# Designing a nanobody against a bacterial transferase hexapeptide repeat protein

How can one binder satisfy a surface that mixes greasy helical side chains, charged groups and exposed loop backbone? This site on a bacterial transferase hexapeptide repeat protein poses that problem: burying hydrocarbon is favorable, but polar groups stripped of water need new partners.

Target sequence: MDASDKKLTEQIIAQNQRLLQNLDTQRHCSCEVRQLISEITGRSVPSSTEIRVPFYSDYGRNIKLGERVFINANVMMVDLGGITIEDDALIGPGAYLISVNHQLKPEHRKELQLKPVVIKKNAWIGAKATILPGVTVGENAVVAAGAVVSKNVPANTVVAGVPAKVIKKIED

Starting nanobody: QLQLVESGGGLVQAGGSLRLSCTASGSDYDMGWFRQGPGKEREFVAVITANGSRSYYVDSVKGRFTISRDNAKNTLYLQMNSLKSEDTAVYYCAAAENILLKHDYWGKGTRVTVSS

Predicted starting complex, target first:
């Protein structure tokens, strides 16, 4: 990251912190929550999408939210590497969506590895589940509560555990 | 492919004003102005969010430059007031889906020269 990019990033993070403090510590109606989230993300939040506070993000600007998304309380988004949540997705309370790693080599440990997280249409992320960098959770998939997901989740499956593994296919 | 077309550069005396424009073929991007002076690295000047709700400026232009966008016209603007000789640079319009993943799209640049 060059010096110019670093200064811009610092300004965005600082503004995100101020917006989050307002969002999470002041009383807001649902329309005000959507307005503040739209300032955090820099994109309009669909009126059909609901976010319950408190809400956390490290960057804010790299979050994309679809229609009819529901995000429960205490969800943390480490979005510097990008987080996309598609239509009809349900994000359980206390879930972590993480798009950033650090380098494994000790001499490079402070360097970031950015890998986007994608939650596909109608997926359900259970309470306190952790979605690790680079993971796509497939359409209609379910991530069980408390799971730690390190690999892509196929559409129409249920994954559970640490590390998460497919335990069931979802049938019609 | 997003295309970016800049206009509005030119020669202006110190203290003067210019307005740069950039027409884009789409609107769901964060956009910004970057500049590169002679012998210098490119630096951000101003960035505005896709919905226009937030703007960011390099310290040296705060209070003098204003970034704005008209999403109905897919046009980005930079109003530059109280120009100084150190503002002399090629100004580039840029767009990105993710600010930190490099700006994916760049215009060809428009030259601004500020004379004393």
């Amino acid at each position: 990251m060059d010096a110019s990019d670093k200064k811009l990033t610092e300004q965005i993070i600082a503004q995100n912190q101020r917006l989050l403090q307002n969002l999470d510590t002041q009383r807001h109606c649902s329309c005000e929550v959507r307005q503040l989230i739209s300032e955090i993300t820099g994109r309009s939040v669909p009126s059909s999408t609901e976010i319950r506070v408190p809400f956390y993000s490290d960057y804010g600007r790299n979050i994309k939210l679809g229609e009819r998304v529901f995000i429960n309380a205490n969800v943390m988004m480490v979005d510097l590497g990008g987080i996309t949540i598609e239509d009809d997705a349900l994000i359980g309370p206390g879930a972590y969506l993480i798009s950033v790693n650090h380098q494994l080599k000790p001499e490079h440990r402070k360097e970031l590895q950015l890998k986007p997280v994608v939650i596909k249409k109608n997926a359900w992320i259970g309470a306190k589940a952790t979605i690790l960098p680079g993971v796509t959770v497939g359409e209609n998939a379910v991530v069980a509560a408390g799971a730690v997901v390190s690999k892509n989740v196929p559409a129409n499956t249920v994954v559970a555990g640490v590390p998460a593994k497919v335990i069931k296919k979802i049938e019609d | 492919q997003l295309q970016l077309v800049e206009s509005g550069g030119g020669l202006v005396q110190a203290g003067g004003s210019l307005r740069l424009s950039c027409t884009a073929s789409g609107s769901d991007y964060d956009m910004g102005w970057f500049r590169q002076g002679p012998g210098k690295e490119r630096e951000f000047v101003a960035v505005i969010t896709a919905n226009g709700s937030r703007s960011y400026y390099v310290d040296s232009v705060k209070g003098r430059f204003t970034i704005s966008r008209d999403n109905a016209k897919n046009t980005l603007y930079l109003q530059m007031n109280s120009l100084k000789s150190e503002d002399t640079a090629v100004y580039y319009c840029a767009a990105a889906e993710n600010i930190l993943l490099k700006h994916d799209y760049w215009g060809k640049g428009t030259r601004v020269t500020v004379s004393s």

Every structure and binding verdict here comes from computation, with no experiment behind it. Numbering runs sequentially along each chain, without an antibody scheme.

Initially, binder Phe44, Val47 and Tyr56 gather around the target's helical Leu8, while the binding loops (CDRs) reach target Gly42, Arg43, Arg61 and Asn62. Each mutant is made from and compared with the reference, meaning the best design so far.

## Arg54Gln, Asn98Phe and Ile99Gly

What follows from one substitution in CDR2 and two in CDR3?

The modelled interface improves, and this mutant becomes the reference. Binder Phe98 gives up asparagine's hydrogen bond to target Asn62 but lies against Asn62, Lys64 and Gly82. Gly99 loses isoleucine's contact with target Leu8 and bonds to Asn62 through its backbone. Gln54 trades a salt bridge with target Glu39 for hydrogen bonds to Gln15 and Glu39. Broader packing with Asn62 still satisfied may explain the gain, though no substitution is isolated.

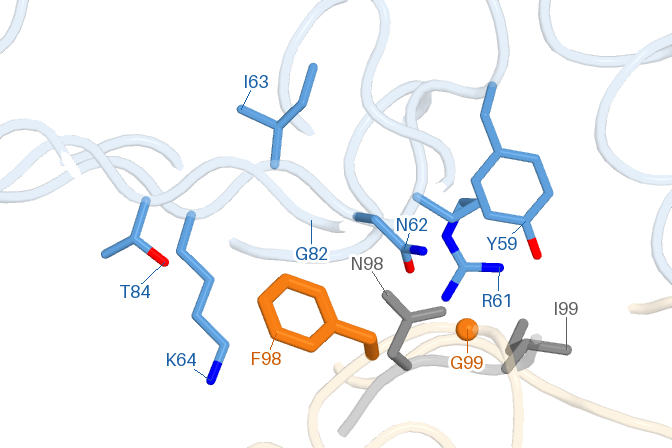
Asn98Phe and Ile99Gly near target Asn62, Lys64 and Gly82, with old side chains gray, new ones orange and target residues blue. The close-ups each come from a single predicted structure, whose polar contacts are dashed; only those that persist from model to model count as bonds in the text.

## Ala50Tyr, Gln54Lys and Leu100Phe

How does the binder respond to two more rings and a positive charge?

These substitutions are predicted to impair binding severely. In the reference, binder Ala50 shares a backbone hydrogen bond with target Gly42, Gln54 bonds to target Gln15 and Glu39, and Leu100 grazes target Tyr59. The mutant cannot be placed reliably, so its contacts offer no explanation.

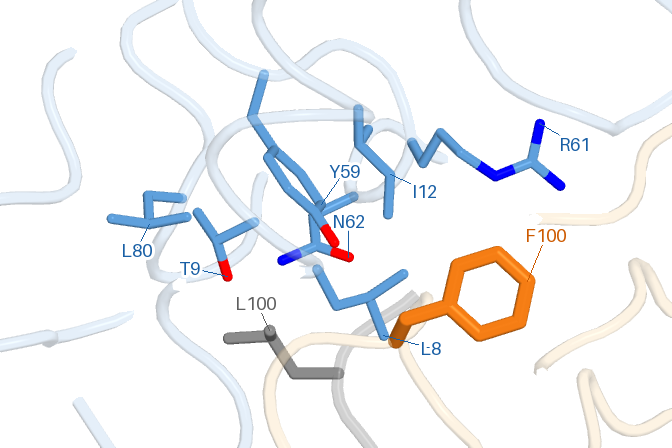
Leu100Phe with target Leu8, Tyr59 and Asn62.

## Phe98Leu and Gly99Thr

What happens when this CDR3 pair becomes leucine and threonine?

The modelled interface deteriorates, so the reference stands. Binder Leu98 still meets target Lys64 but loses the ring's packing against Asn62 and Gly82. Since Thr99 also hydrogen-bonds to Asn62, reduced packing is a plausible cause, although losing glycine's flexibility could contribute.

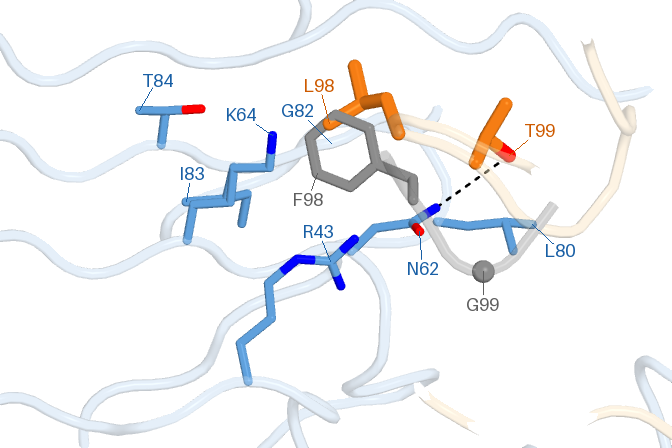
Phe98Leu and Gly99Thr beside target Asn62, Lys64 and Gly82.

## Asp28Asn, Asn51Glu and Leu100Phe

Suppose a negative charge moves from CDR1 to CDR2 while CDR3 gains a ring: what then?

Predicted binding is greatly impaired. Binder Asn51 had hydrogen-bonded to the backbone of target Ser38 and Gly42; Glu51 bonds to Ser44 instead, and neighboring Ala50 loses its bond to Gly42. Asn28 makes no lasting contact, while Phe100 reaches target Leu8 and Ile12. The lost backbone pairing probably outweighs that new packing.

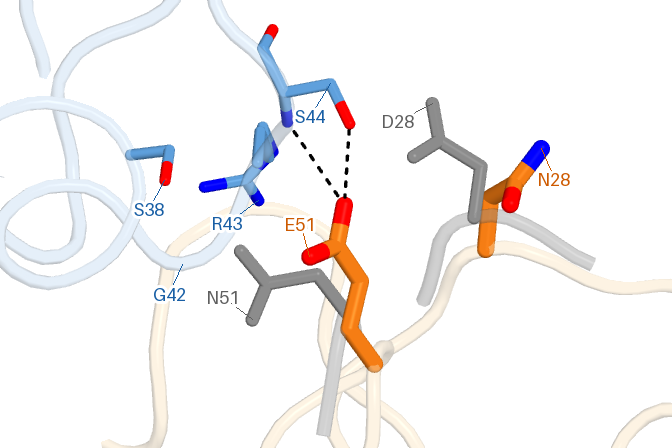
Asn51Glu and Asp28Asn near target Ser38, Gly42, Arg43 and Ser44.

## Ala96Lys

What does a long, charged side chain do early in CDR3?

It is predicted to improve binding, and Lys96 joins the reference. Where alanine only brushed target Arg43, lysine hydrogen-bonds to target Asn62. Binder Asp28 also gains a salt bridge with Arg43 and Phe98 reaches target Ile63, although Glu97 loses its backbone bond to Arg43. The benefit may come from both lysine's reach and these adjustments.

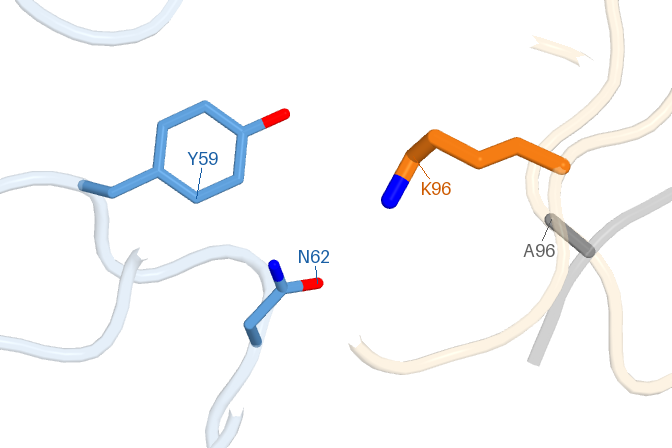
Ala96Lys with target Tyr59 and Asn62.

## Leu100Tyr

How does a phenol compare with leucine in the middle of CDR3?

The modelled interface is essentially unchanged, and the reference keeps Leu100. Binder Tyr100 turns a glancing contact with target Asn62 into a backbone hydrogen bond, which needs no particular side chain. Packing against target Lys7 and Met1 is lost elsewhere, perhaps cancelling any gain.

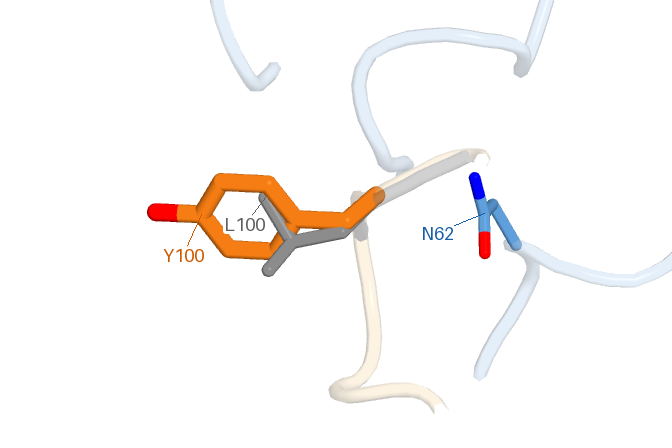
Leu100Tyr beside target Asn62.

## Ala50Pro and His103Phe

What comes of proline in CDR2 and phenylalanine late in CDR3?

Together they improve the modelled interface, and both are carried forward. The old residues made only faint contact; now binder Pro50 rests against target Gly42 and Arg43, and Phe103 against target Leu8. Target Arg61 exchanges its salt bridge with binder Asp30 for packing and gains a hydrogen bond with binder Tyr56. Proline may steady its loop while phenylalanine buries hydrocarbon, but their shares cannot be separated.

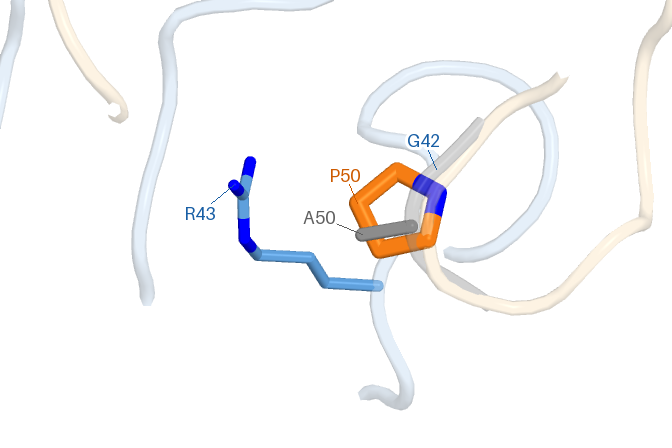
Ala50Pro with target Gly42 and Arg43.

## Pro50Trp, Gln54Ser and Lys96Ser

What if one side chain grows while two shrink?

The modelled interface deteriorates sharply, and no dependable binding arrangement emerges. The substitutions remove the proline that met target Gly42 and Arg43, along with side chains that hydrogen-bond to target Gln15 and, in this reference, Tyr59. Tyr50 accompanied a similar result, suggesting that large rings crowd this spot, though neither was tried alone.

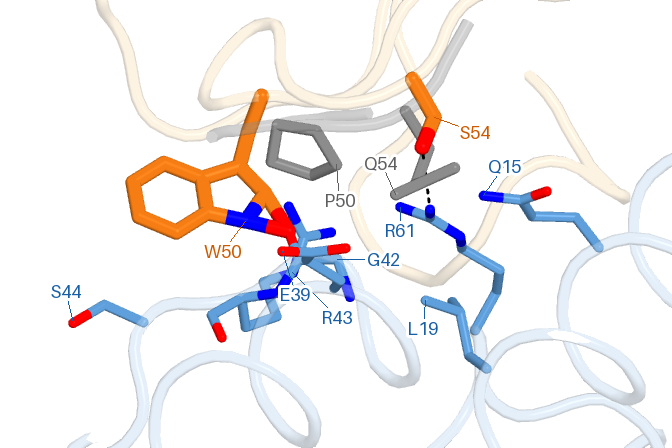
Pro50Trp and Gln54Ser near target Gln15, Glu39, Gly42 and Arg43.

## Asn51Asp and Phe98Ile

How do an acid for an amide and a branched chain for a ring fare?

They are predicted to impair binding heavily. Binder Asp51 keeps the backbone pairing with target Gly42 but loses asparagine's side-chain bonds to the Ser38 and Gly42 backbone, as expected for a carboxylate that cannot donate hydrogen bonds. Ile98 touches the same target residues as phenylalanine, though perhaps less snugly, and binder Lys96 releases target Tyr59.

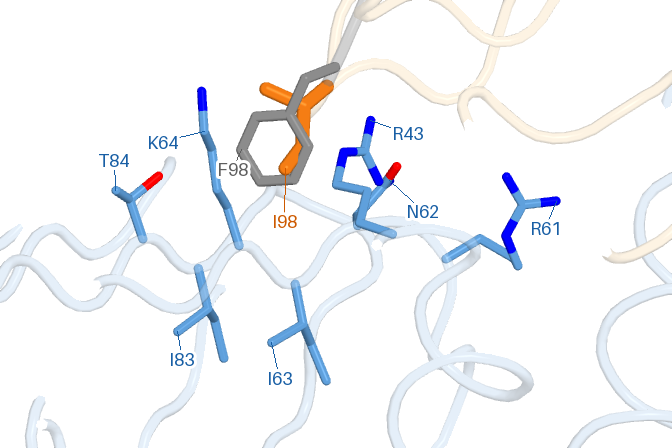
Phe98Ile among target Arg43, Asn62, Ile63 and Lys64.

## Tyr56Trp, Gly99Glu and Leu100Phe

What is the effect of enlarging one residue just beyond CDR2 and two in CDR3?

A large deterioration of the modelled interface follows. Binder Trp56 stays on the target helix and leans on Arg61, but loses tyrosine's Gln15 contact and Arg61 hydrogen bond. Glu99 touches target Pro116, and neither it nor Phe100 retains a backbone bond to target Asn62. The extra bulk seems a poor exchange for those polar links.

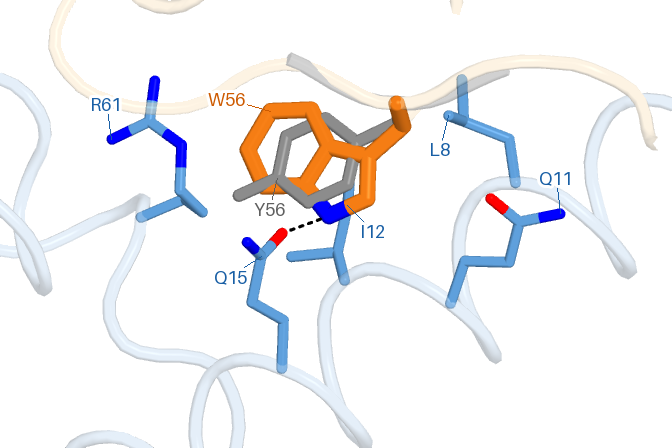
Tyr56Trp with target Leu8, Gln11, Ile12, Gln15 and Arg61.

## Asp28Ser and Phe98Gln

Where do neutral polar residues in CDR1 and CDR3 leave the design?

Its modelled interface deteriorates greatly. Binder Ser28 lacks the charge for aspartate's salt bridge with target Arg43. Gln98 still reaches target Arg43 and Lys64 but no longer covers Asn62 and Ile63. Either loss could matter, and a restored salt bridge between binder Asp30 and target Arg61 does not compensate.

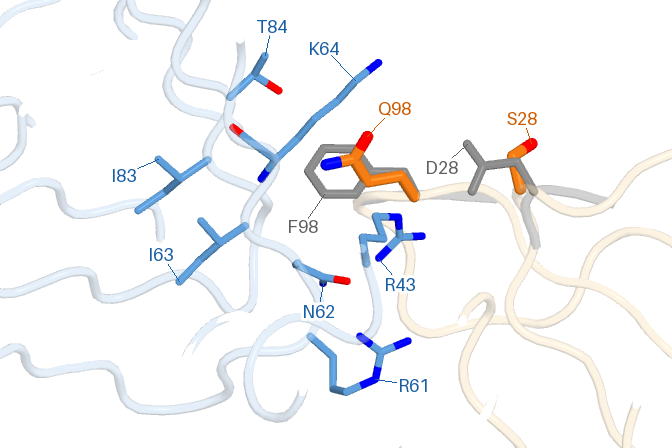
Phe98Gln and Asp28Ser near target Arg43, Asn62, Ile63 and Lys64.

## Thr49Leu, Leu101Glu and Lys102Val

What does redistributing hydrocarbon and charge across CDR2 and CDR3 do?

It strongly impairs predicted binding. Binder Leu49 preserves threonine's contacts with target Gly42 and Arg61. Glu101 keeps target Met1 and Leu80 but loses Tyr59 and Leu114, while Val102 gives up lysine's contact with Met1. Placing a carboxylate in this hydrophobic patch is a likely cost.

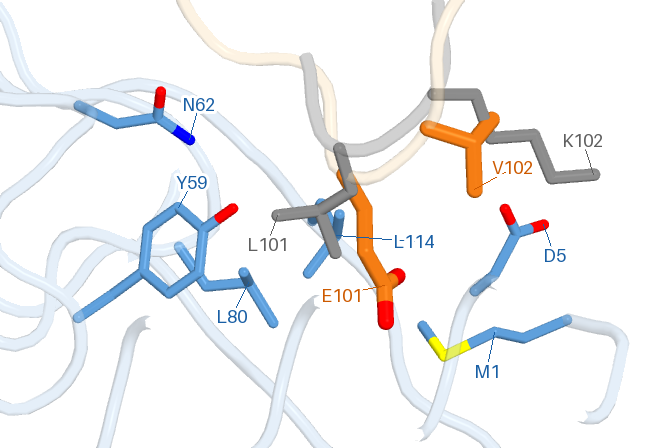
Leu101Glu and Lys102Val with target Met1, Tyr59, Leu80 and Leu114.

## Lys96Ala and Phe98Asn

What happens when two CDR3 positions return to their starting residues?

The reversal is predicted to impair binding. Binder Ala96 cannot hydrogen-bond to target Tyr59 as lysine did, and Asn98 merely skims target Arg43 and Asn62. The nanobody also shifts, with framework Phe44 losing target Ser4 and Lys7, which suggests that CDR3 helps position the whole binder.

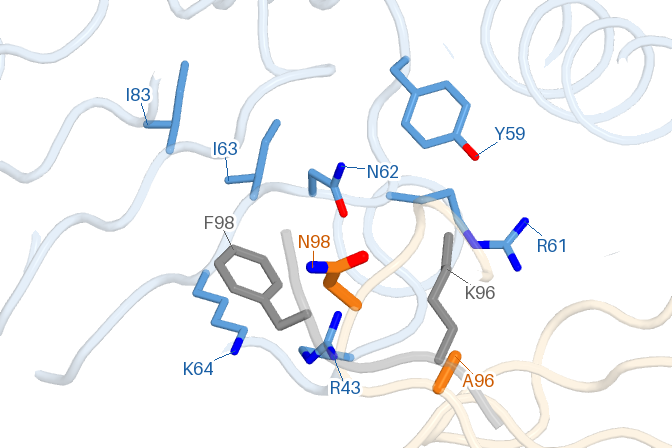
Phe98Asn and Lys96Ala near target Arg43, Tyr59 and Asn62.

## Phe98Gly

How does the design fare with no side chain at binder position 98?

The modelled interface deteriorates steeply. Packing across target Arg43, Asn62, Ile63 and Lys64 all but disappears. Binder Gly99 and Leu100 lose their backbone bonds to Asn62, and Lys96 its bond to target Tyr59. This lone substitution isolates the importance of Phe98, whose ring probably both covers the target and organizes its own loop.

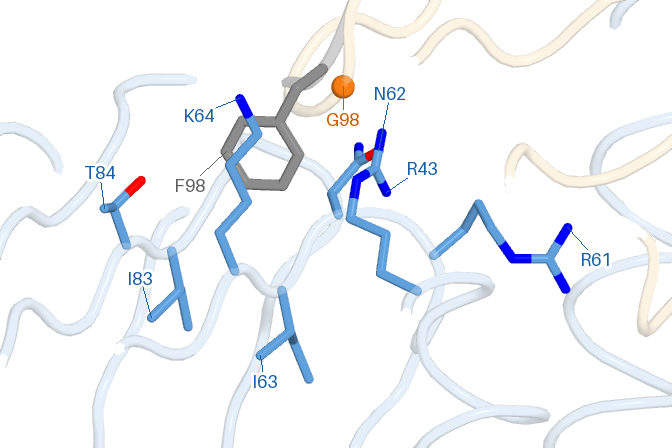
Phe98Gly among target Arg43, Asn62, Ile63 and Lys64.

## Ser53Asp and Phe98Ile

What results from pairing isoleucine with a different CDR2 aspartate?

Predicted binding is severely impaired. Binder Asp53 sits against target Glu39 as serine did, potentially bringing like charges together. Ile98 loses the ring's contact with target Ile63, and binder Lys96 parts from target Tyr59. Repulsion, poorer packing or both may be responsible.

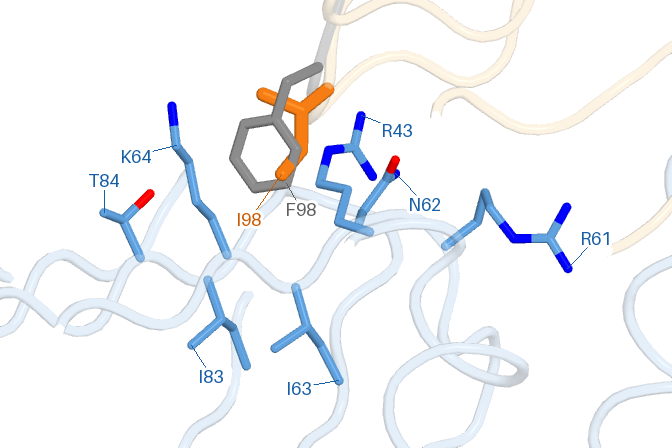
Phe98Ile beside target Arg43, Asn62, Ile63 and Lys64.

## Asp30Gly and Asn51Met

What if polar groups are removed from CDR1 and CDR2?

The modelled interface deteriorates by a wide margin. Binder Gly30 loses aspartate's packing against target Arg61. Met51 keeps the backbone pairing with target Gly42 and adds contact with Ser44, but cannot reproduce asparagine's side-chain bonds to Ser38 and Gly42. As with Glu51 and Asp51, a missing donor may be the problem.

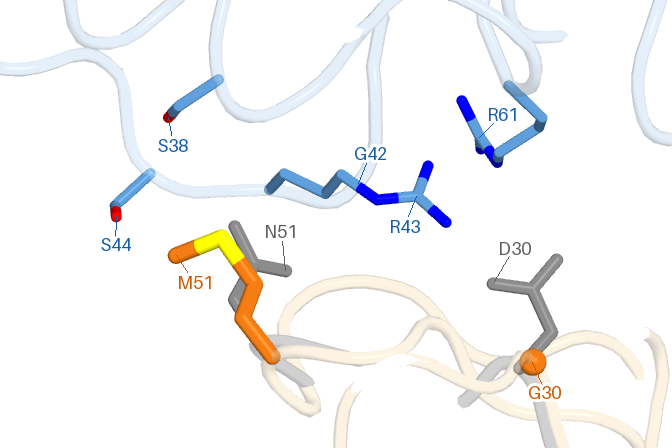
Asn51Met and Asp30Gly near target Ser38, Gly42, Ser44 and Arg61.

## Tyr56Arg and Gly99Pro

How do arginine facing the target helix and proline in CDR3 affect the complex?

The pair is predicted to impair binding greatly. Binder Arg56 retains target Leu8 and Gln11 but loses Ile12, Gln15 and the hydrogen bond to Arg61. Pro99 touches Arg61 but forfeits glycine's bond to target Asn62, possibly because proline restricts the backbone and has no amide hydrogen.

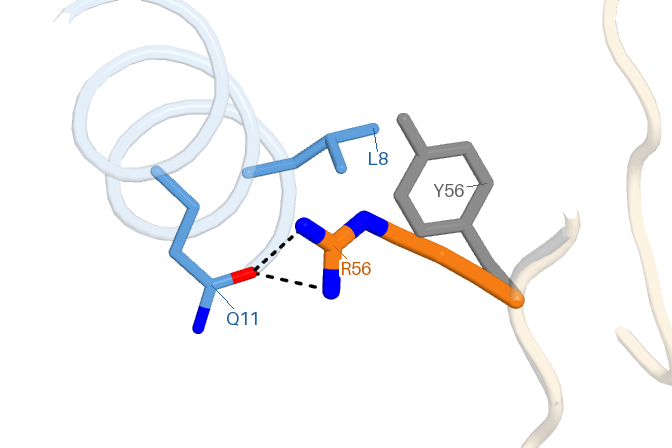
Tyr56Arg near target Leu8 and Gln11, with the old binder laid onto the new pose.

## The final design and what the target wants

The best design carries Ala50Pro, Arg54Gln, Ala96Lys, Asn98Phe, Ile99Gly and His103Phe. Its interface is confidently modelled, and it is predicted to bind far better than the starting nanobody.

Final sequence: QLQLVESGGGLVQAGGSLRLSCTASGSDYDMGWFRQGPGKEREFVAVITPNGSQSYYVDSVKGRFTISRDNAKNTLYLQMNSLKSEDTAVYYCAAKEFGLLKFDYWGKGTRVTVSS

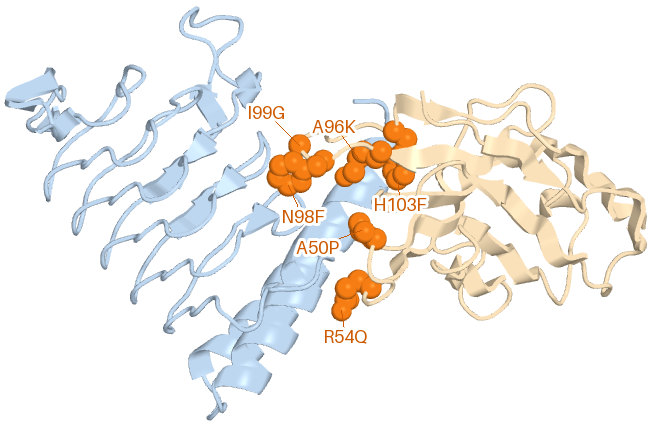
The whole final complex, with the target pale blue, the binder pale orange and side chains that differ from the start as orange spheres.

In the binder's CDR3, the predictions favor an aromatic ring at 98, spanning target Arg43 and Asn62 through Lys64, and a long hydrogen-bond donor at 96. Single substitutions support both, and show that position 100 accepts tyrosine as readily as leucine.

The other preferences are inferred from combined substitutions. Along the target's Gly42 loop, the predictions favor compact Pro50 and the donor amide of Asn51, with Asp28 opposite target Arg43. On the helices they favor aromatic Tyr56 and Phe103 around target Leu8, and polar Gln54 between target Gln15 and Glu39. Gly99 offers its backbone to target Asn62, and hydrophobic Leu101 suits the patch formed by target Met1, Tyr59, Leu80 and Leu114.

The same predictions argue against large rings at binder position 50, acids at 51, 53 or 101, nonaromatic residues at 98, and added bulk that costs hydrogen bonds to the target's loops.